# Side-chain swaps in a nanobody against a stress-response A/B barrel protein

Target, a stress-response A/B barrel domain-containing protein from Selenastraceae (possibly one domain of it): MAAHVQHVVVIKFQEHTSDDQIAAFFADALEMTKHIPGITKFVHGPNCSPEGLTGDFTHAFIMSFESAAARDGYLPHDKHEEFKAKWLPSVEKIFVIDI

Starting nanobody: QVQLVESGGGLVQAGGSLRLSCAASRRLTSNTIVAWFRQAPGKEREFVAKIDWGDGRTTYGDSVKGRFTISRDKGKNTVYLQMDSLKPEDTAVYYCAALILRRRGNVIKITHYWGQGTQVTVSS

The site has two parts. A largely helical stretch of the target, from Pro76 to Pro89, faces the nanobody's CDR2 and framework and carries an acidic patch of Asp78, Glu81 and Glu82. Beside it, the target's strand from Glu92 to Val96 pairs with the backbone of CDR3, which also reaches the target's Gln14, Leu88, Pro89 and Val91. Numbering is sequential along each chain and follows no antibody scheme.

All structures and effects on binding are computed from predictions of the interface, and none is measured. Each variant is made from, and compared with, the best design so far, called the template.

## The strand pairing and the acidic patch

The first variant swaps isoleucine 110 to threonine in CDR3. Ile110 rests against the target's Leu88 and Val91 and shares a backbone hydrogen bond with Glu92. The swap is predicted to be damaging. Thr110 keeps that bond and adds others to the backbone of Val91 and Glu92, but these probably do not repay the hydrophobic packing it gives up.

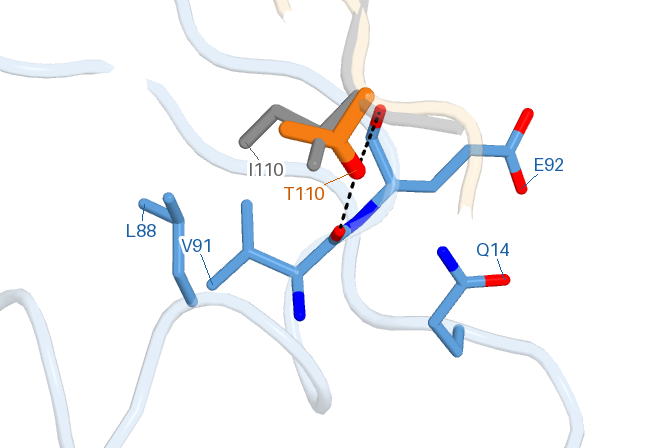
Isoleucine 110 to threonine, with the old side chain gray, the new one orange and the target's Gln14, Leu88, Val91 and Glu92 blue. In every panel, a dashed line is a polar contact in that particular model; the text follows the consensus of the predictions, so the two can differ.

The next variant combines lysine 50 to tyrosine, asparagine 106 to leucine and isoleucine 110 to threonine. Lys50 forms a salt bridge with the target's Glu81, Asn106 lies against its Phe95, and Ile110 covers its Leu88 and Val91. The combination is predicted to be damaging. No reliable pose emerges, so contacts cannot explain the result.

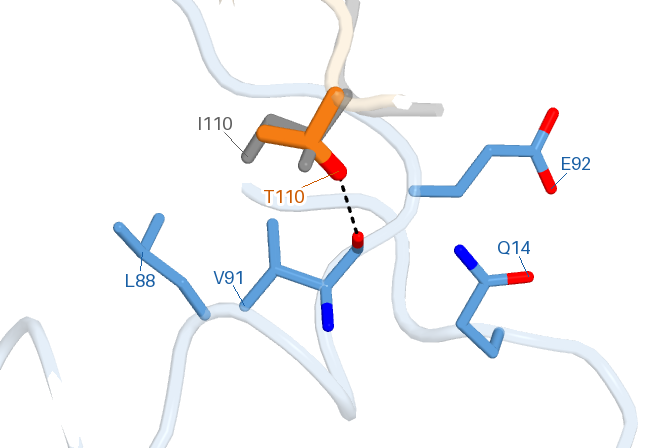
Isoleucine 110 to threonine beside the target's Gln14, Leu88, Val91 and Glu92.

In CDR2, arginine 57 to tryptophan replaces a residue that forms salt bridges with the target's Asp78 and Glu81 and hydrogen-bonds to the backbone of Pro76. The predicted effect is damaging. Trp57 only grazes Glu81, which suggests that a neutral ring cannot stand in for a long, positive side chain here.

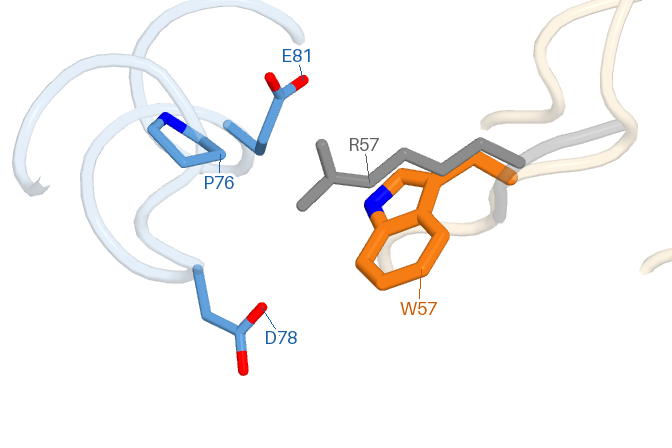
Arginine 57 to tryptophan beside the target's Pro76, Asp78 and Glu81.

Threonine 59 to lysine, lysine 109 to glutamate and isoleucine 110 to glycine are tried together. On the target, Thr59 touches Glu81 and Glu82, Lys109 brushes Glu92 and Lys93, and Ile110 covers Leu88 and Val91. This variant is predicted to be strongly damaging, and the nanobody cannot be placed with confidence. Removing the side chain at 110 is a plausible cause, though it is not isolated.

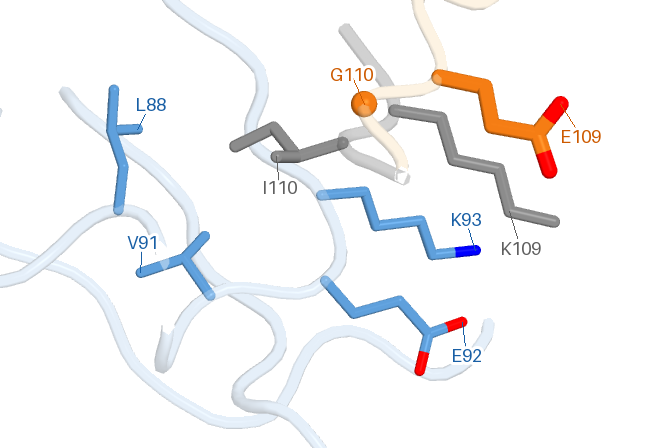
Isoleucine 110 to glycine and lysine 109 to glutamate, laid onto the template's pose, with the target's Leu88, Val91, Glu92 and Lys93.

Lysine 50 to arginine changes the residue that pairs with the target's Glu81 and leans on Ala85. The swap is predicted to be damaging. Arg50 keeps the salt bridge but leaves Ala85 and approaches the target's positive Lys84, while the nanobody's Arg57 loses its hydrogen bond to Pro76. Shape apparently matters here as well as charge.

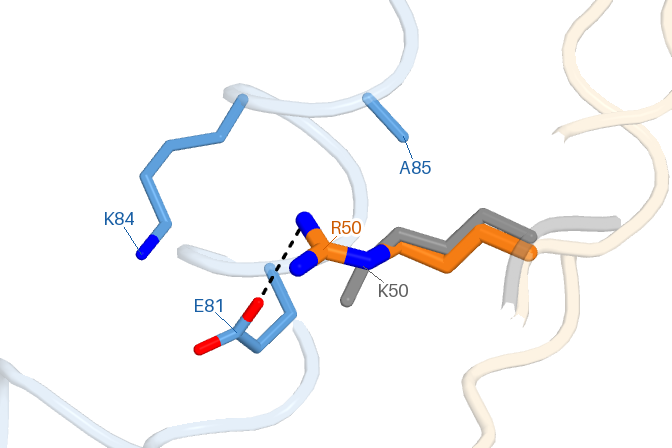
Lysine 50 to arginine among the target's Glu81, Lys84 and Ala85.

Another variant joins arginine 57 to lysine, asparagine 106 to phenylalanine and isoleucine 110 to leucine. The old residues meet the target at the acidic patch, at Phe95, and at Leu88 and Val91, respectively. The prediction is strongly damaging, with no dependable pose. The swaps at 57 and 110 preserve chemical class, so exact shape may matter, but Phe106 could also contribute.

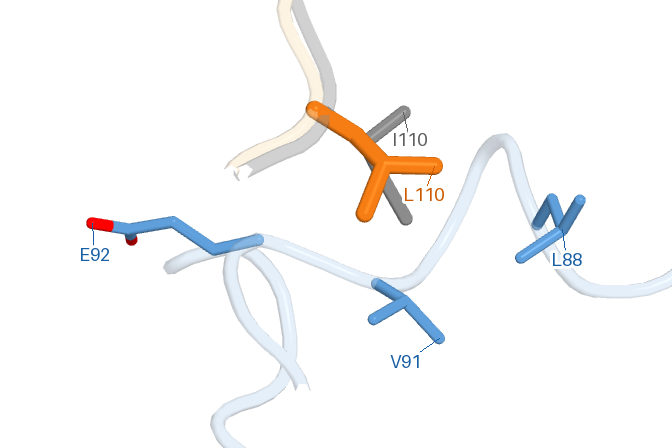
Isoleucine 110 to leucine beside the target's Leu88, Val91 and Glu92.

Isoleucine 33 to phenylalanine, in CDR1, accompanies arginine 57 to tyrosine and asparagine 106 to phenylalanine. Ile33 only just reaches the target's Leu88, while Arg57 spans the acidic patch and Asn106 meets Phe95. Together they are predicted to be damaging. Phe33 settles against Leu88, Phe106 stays on Phe95, and Tyr57 hydrogen-bonds to Asp78 and touches Glu81. The lost salt bridges may outweigh these contacts.

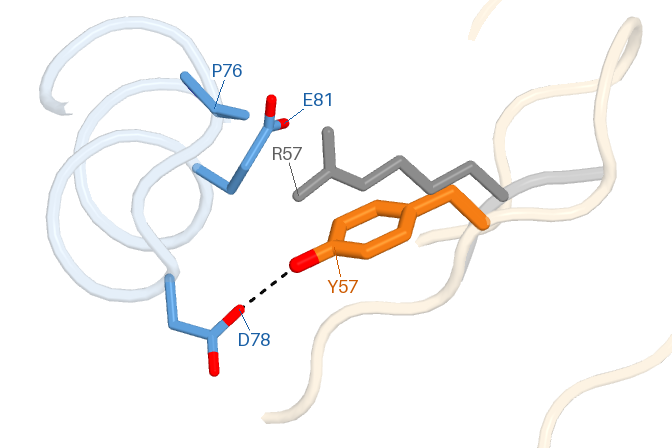
Arginine 57 to tyrosine beside the target's Pro76, Asp78 and Glu81.

The next set is lysine 50 to isoleucine, leucine 99 to isoleucine and asparagine 106 to tyrosine, at residues that contact the target's Glu81, Pro89 and Phe95, respectively. It is predicted to be damaging. Isoleucine cannot form the salt bridge of Lys50, but the pose is too uncertain to establish a cause.

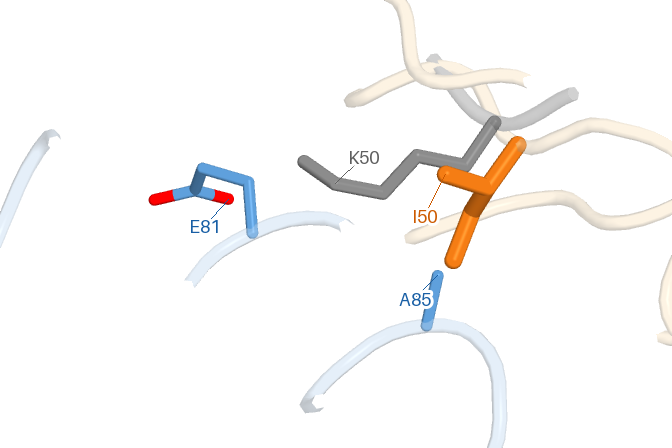
Lysine 50 to isoleucine near the target's Glu81 and Ala85.

Arginine 57 to methionine puts another long, flexible side chain in the position that engages the target's Pro76, Asp78 and Glu81. A damaging effect is predicted. Met57 makes no lasting contact with the target, so reach without charge or hydrogen-bond donors seems insufficient.

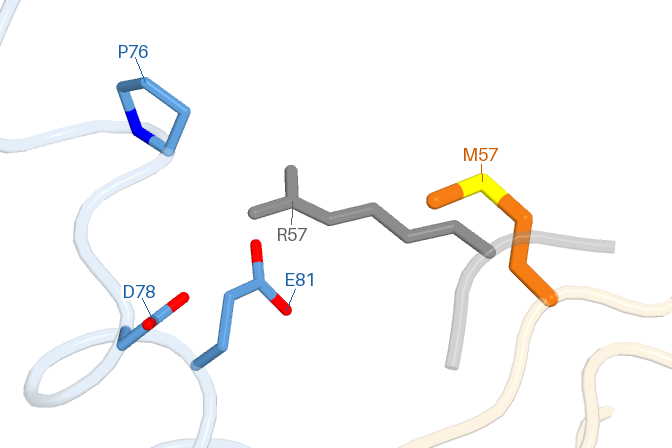
Arginine 57 to methionine with the target's Pro76, Asp78 and Glu81.

## CDR3 along the target's strand

Isoleucine 33 to threonine, isoleucine 108 to valine and lysine 109 to tyrosine form one variant. Ile108 meets the target's Ile94 through both packing and a backbone hydrogen bond. Ile33 only skims the target's Leu88, as Lys109 does its Glu92 and Lys93. The set is predicted to be strongly damaging. Without a trustworthy pose, the reason remains open.

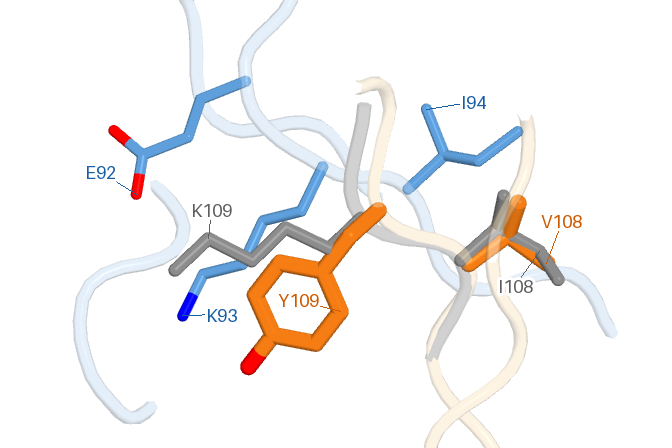
Isoleucine 108 to valine and lysine 109 to tyrosine along the target's Glu92, Lys93 and Ile94.

Asparagine 106 to leucine is now made alone, at the residue lying against the target's Phe95. It is predicted to be advantageous, and this variant becomes the template. Leu106 touches the same ring, which probably suits a hydrocarbon side chain better than a polar amide. The earlier setback with Leu106 therefore likely came from its companion swaps.

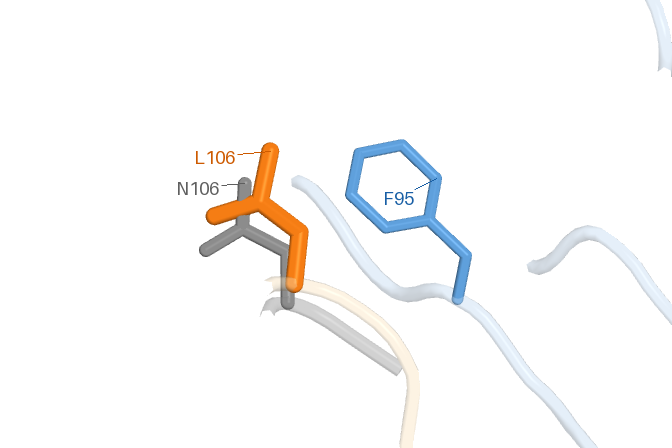
Asparagine 106 to leucine against the target's Phe95.

## Around the target's Gln14 and Pro89

Histidine 112 to tyrosine alters a residue that sits against the target's Gln14 and Pro89, hydrogen-bonding to Gln14 and to the backbone of Leu88 and Val91. The predicted effect is strongly damaging. Tyr112 keeps the packing but trades those bonds for one to the target's His16, and the nanobody's Arg57 loses its bonds to Pro76 and Asp78. The larger ring may shift the whole nanobody on the site.

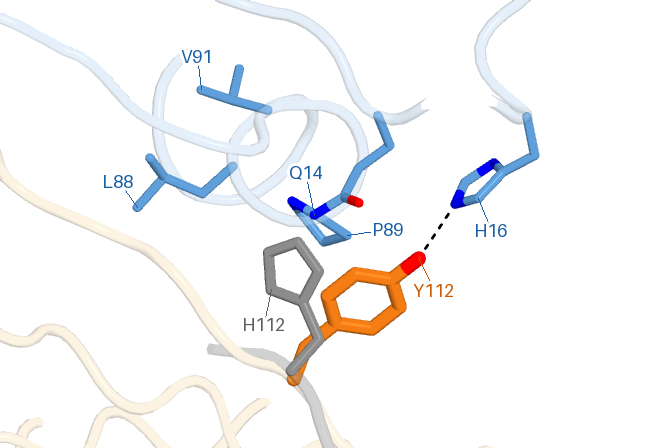
Histidine 112 to tyrosine among the target's Gln14, His16, Leu88, Pro89 and Val91.

Histidine 112 to glutamine replaces the same ring between the target's Gln14 and Pro89. This swap is predicted to be advantageous and joins Leu106 in the template. Gln112 gives up the histidine's hydrogen bonds, resting on Pro89 and bonding to its backbone, while the nanobody's Leu99 gains contact with Leu88. A flexible polar side chain may let this region settle more closely.

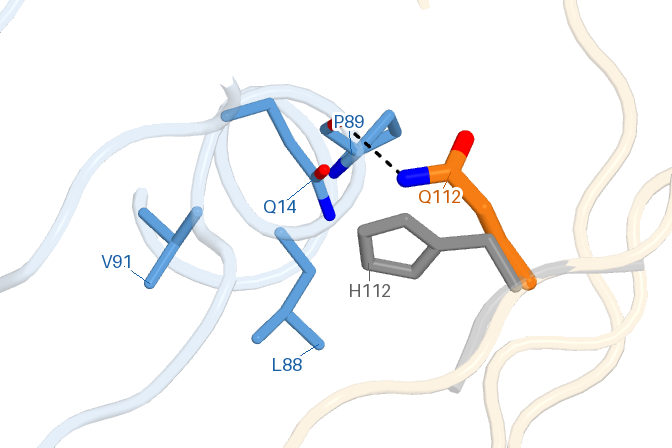
Histidine 112 to glutamine among the target's Gln14, Leu88, Pro89 and Val91.

Leucine 99 to tyrosine, leucine 106 to glycine and glutamine 112 to valine follow. On the target, Leu99 touches Leu88 and Pro89, Leu106 covers Phe95, and Gln112 bonds to Pro89. The variant is predicted to be damaging. Tyr99 adds a hydrogen bond to the backbone of the target's Ala85, but Gly106 hardly reaches Phe95, Val112 retains only packing on Pro89, and the nanobody's Arg57 loses its salt bridge to Asp78. Any of these losses could contribute.

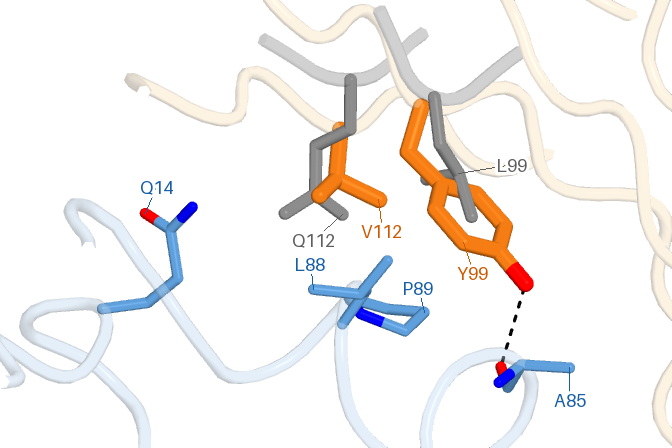
Leucine 99 to tyrosine and glutamine 112 to valine with the target's Gln14, Ala85, Leu88 and Pro89.

## Across the CDR3 contact surface

Leucine 99 to phenylalanine is combined with valine 107 to isoleucine and isoleucine 108 to threonine. Leu99 lies on the target's Leu88 and Pro89, Val107 on its Phe57 and Lys93, and Ile108 on its Ile94. The combination is predicted to be advantageous, and all three swaps enter the template.

Phe99 keeps the leucine's partners, Ile107 extends to the target's Phe95, and the nanobody's Ile33 now rests on Leu88. Thr108 loses the packing against Ile94 but preserves the backbone bond. Fuller hydrophobic coverage is a likely reason, although no single swap can be credited.

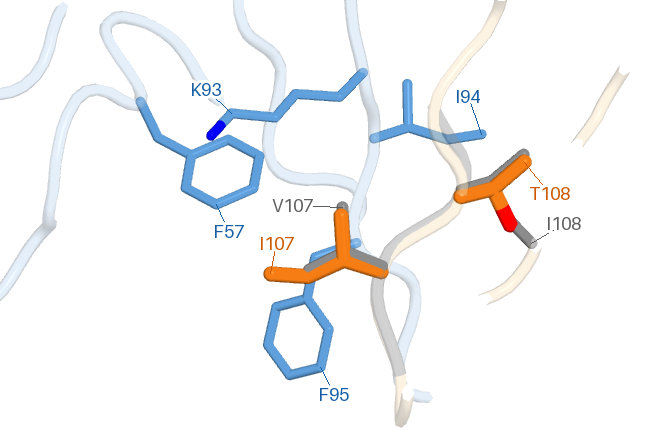
Valine 107 to isoleucine and isoleucine 108 to threonine with the target's Phe57, Lys93, Ile94 and Phe95.

The next variant carries leucine 106 to glycine, lysine 109 to aspartate and threonine 111 to serine. Leu106 and Lys109 contact the target's Phe95 and Lys93, respectively, and Thr111 has no consistent partner. These swaps are predicted to be damaging. Asp109 still touches Lys93 and Ser111 remains unengaged, so the near loss of Phe95 contact at Gly106 is the most visible candidate cause.

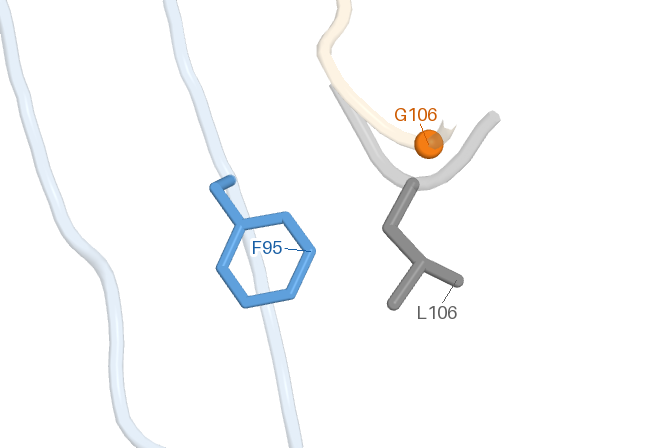
Leucine 106 to glycine beside the target's Phe95.

Glutamine 112 to isoleucine changes the residue that touches the target's Pro89 and bonds to its backbone. The prediction is damaging. Ile112 lies against Gln14 and Pro89 without that bond, and the nanobody's Arg57 loses contact with Pro76 and its packing on Glu81. A branched, nonpolar residue here may seat the nanobody less well.

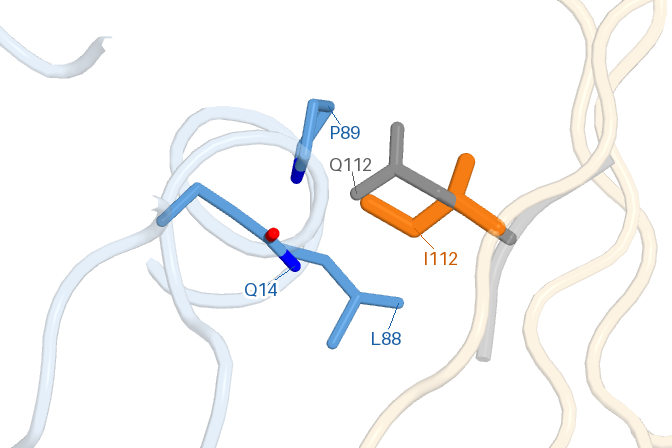
Glutamine 112 to isoleucine among the target's Gln14, Leu88 and Pro89.

Isoleucine 107 to tyrosine, threonine 108 to tyrosine and glutamine 112 to valine are made together. Ile107 touches the target's Phe57, Lys93 and Phe95, Thr108 pairs with its Ile94, and Gln112 bonds to its Pro89. A strongly damaging effect is predicted. Both tyrosines preserve the earlier contacts, but Val112 leaves Pro89 and merely brushes Gln14, while the nanobody's Arg57 again loses Pro76. The resemblance to Ile112 points to position 112, though the bulky tyrosines may add to the cost.

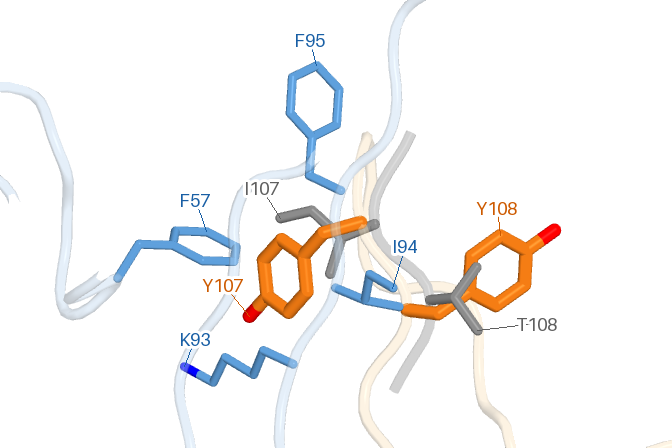
Isoleucine 107 to tyrosine and threonine 108 to tyrosine with the target's Phe57, Lys93, Ile94 and Phe95.

## The whole interface

The best design carries Phe99, Leu106, Ile107, Thr108 and Gln112, all in CDR3. Its interface is modelled with confidence, and the swaps together are predicted to be strongly advantageous relative to the start.

Final nanobody: QVQLVESGGGLVQAGGSLRLSCAASRRLTSNTIVAWFRQAPGKEREFVAKIDWGDGRTTYGDSVKGRFTISRDKGKNTVYLQMDSLKPEDTAVYYCAAFILRRRGLITKITQYWGQGTQVTVSS

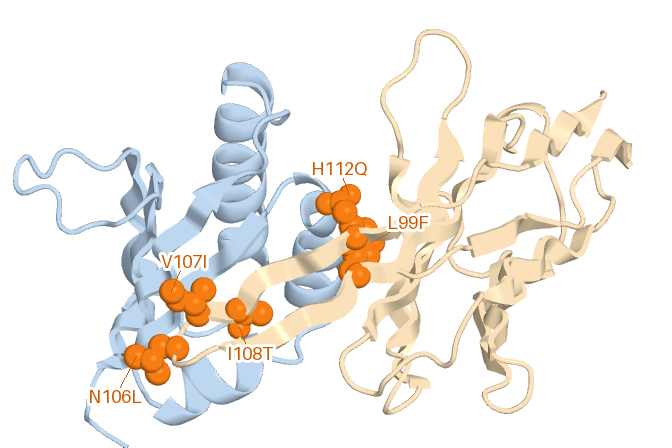
The final complex, with the target pale blue, the nanobody pale orange and the side chains that differ from the start as orange spheres.

At the target's acidic patch, the predictions favor keeping the nanobody's Lys50 and Arg57. Neutral replacements at 57 fare worse, as does even arginine at 50. Nearby, framework residues Phe37, Arg45, Phe47 and Trp114 cover the target's Ala85, Lys86 and Pro89, though no swap tests them.

Along the strand, the predictions favor backbone pairing through nanobody positions 108 and 110, surrounded by hydrophobic side chains. Leu106 and Ile107 cover the target's Phe95, Ile110 its Leu88 and Val91, and Phe99 its Leu88 and Pro89. Single swaps support the choices at 106 and 110, whereas Phe99, Ile107 and Thr108 are supported only as a group. At 112, the preferred residue is glutamine, which is flexible and can bond to the backbone of the target's Pro89.

On these predictions, a binder should avoid losing positive charge at 57, placing threonine at 110, trimming 106 to glycine, or putting a large aromatic or branched nonpolar side chain at 112.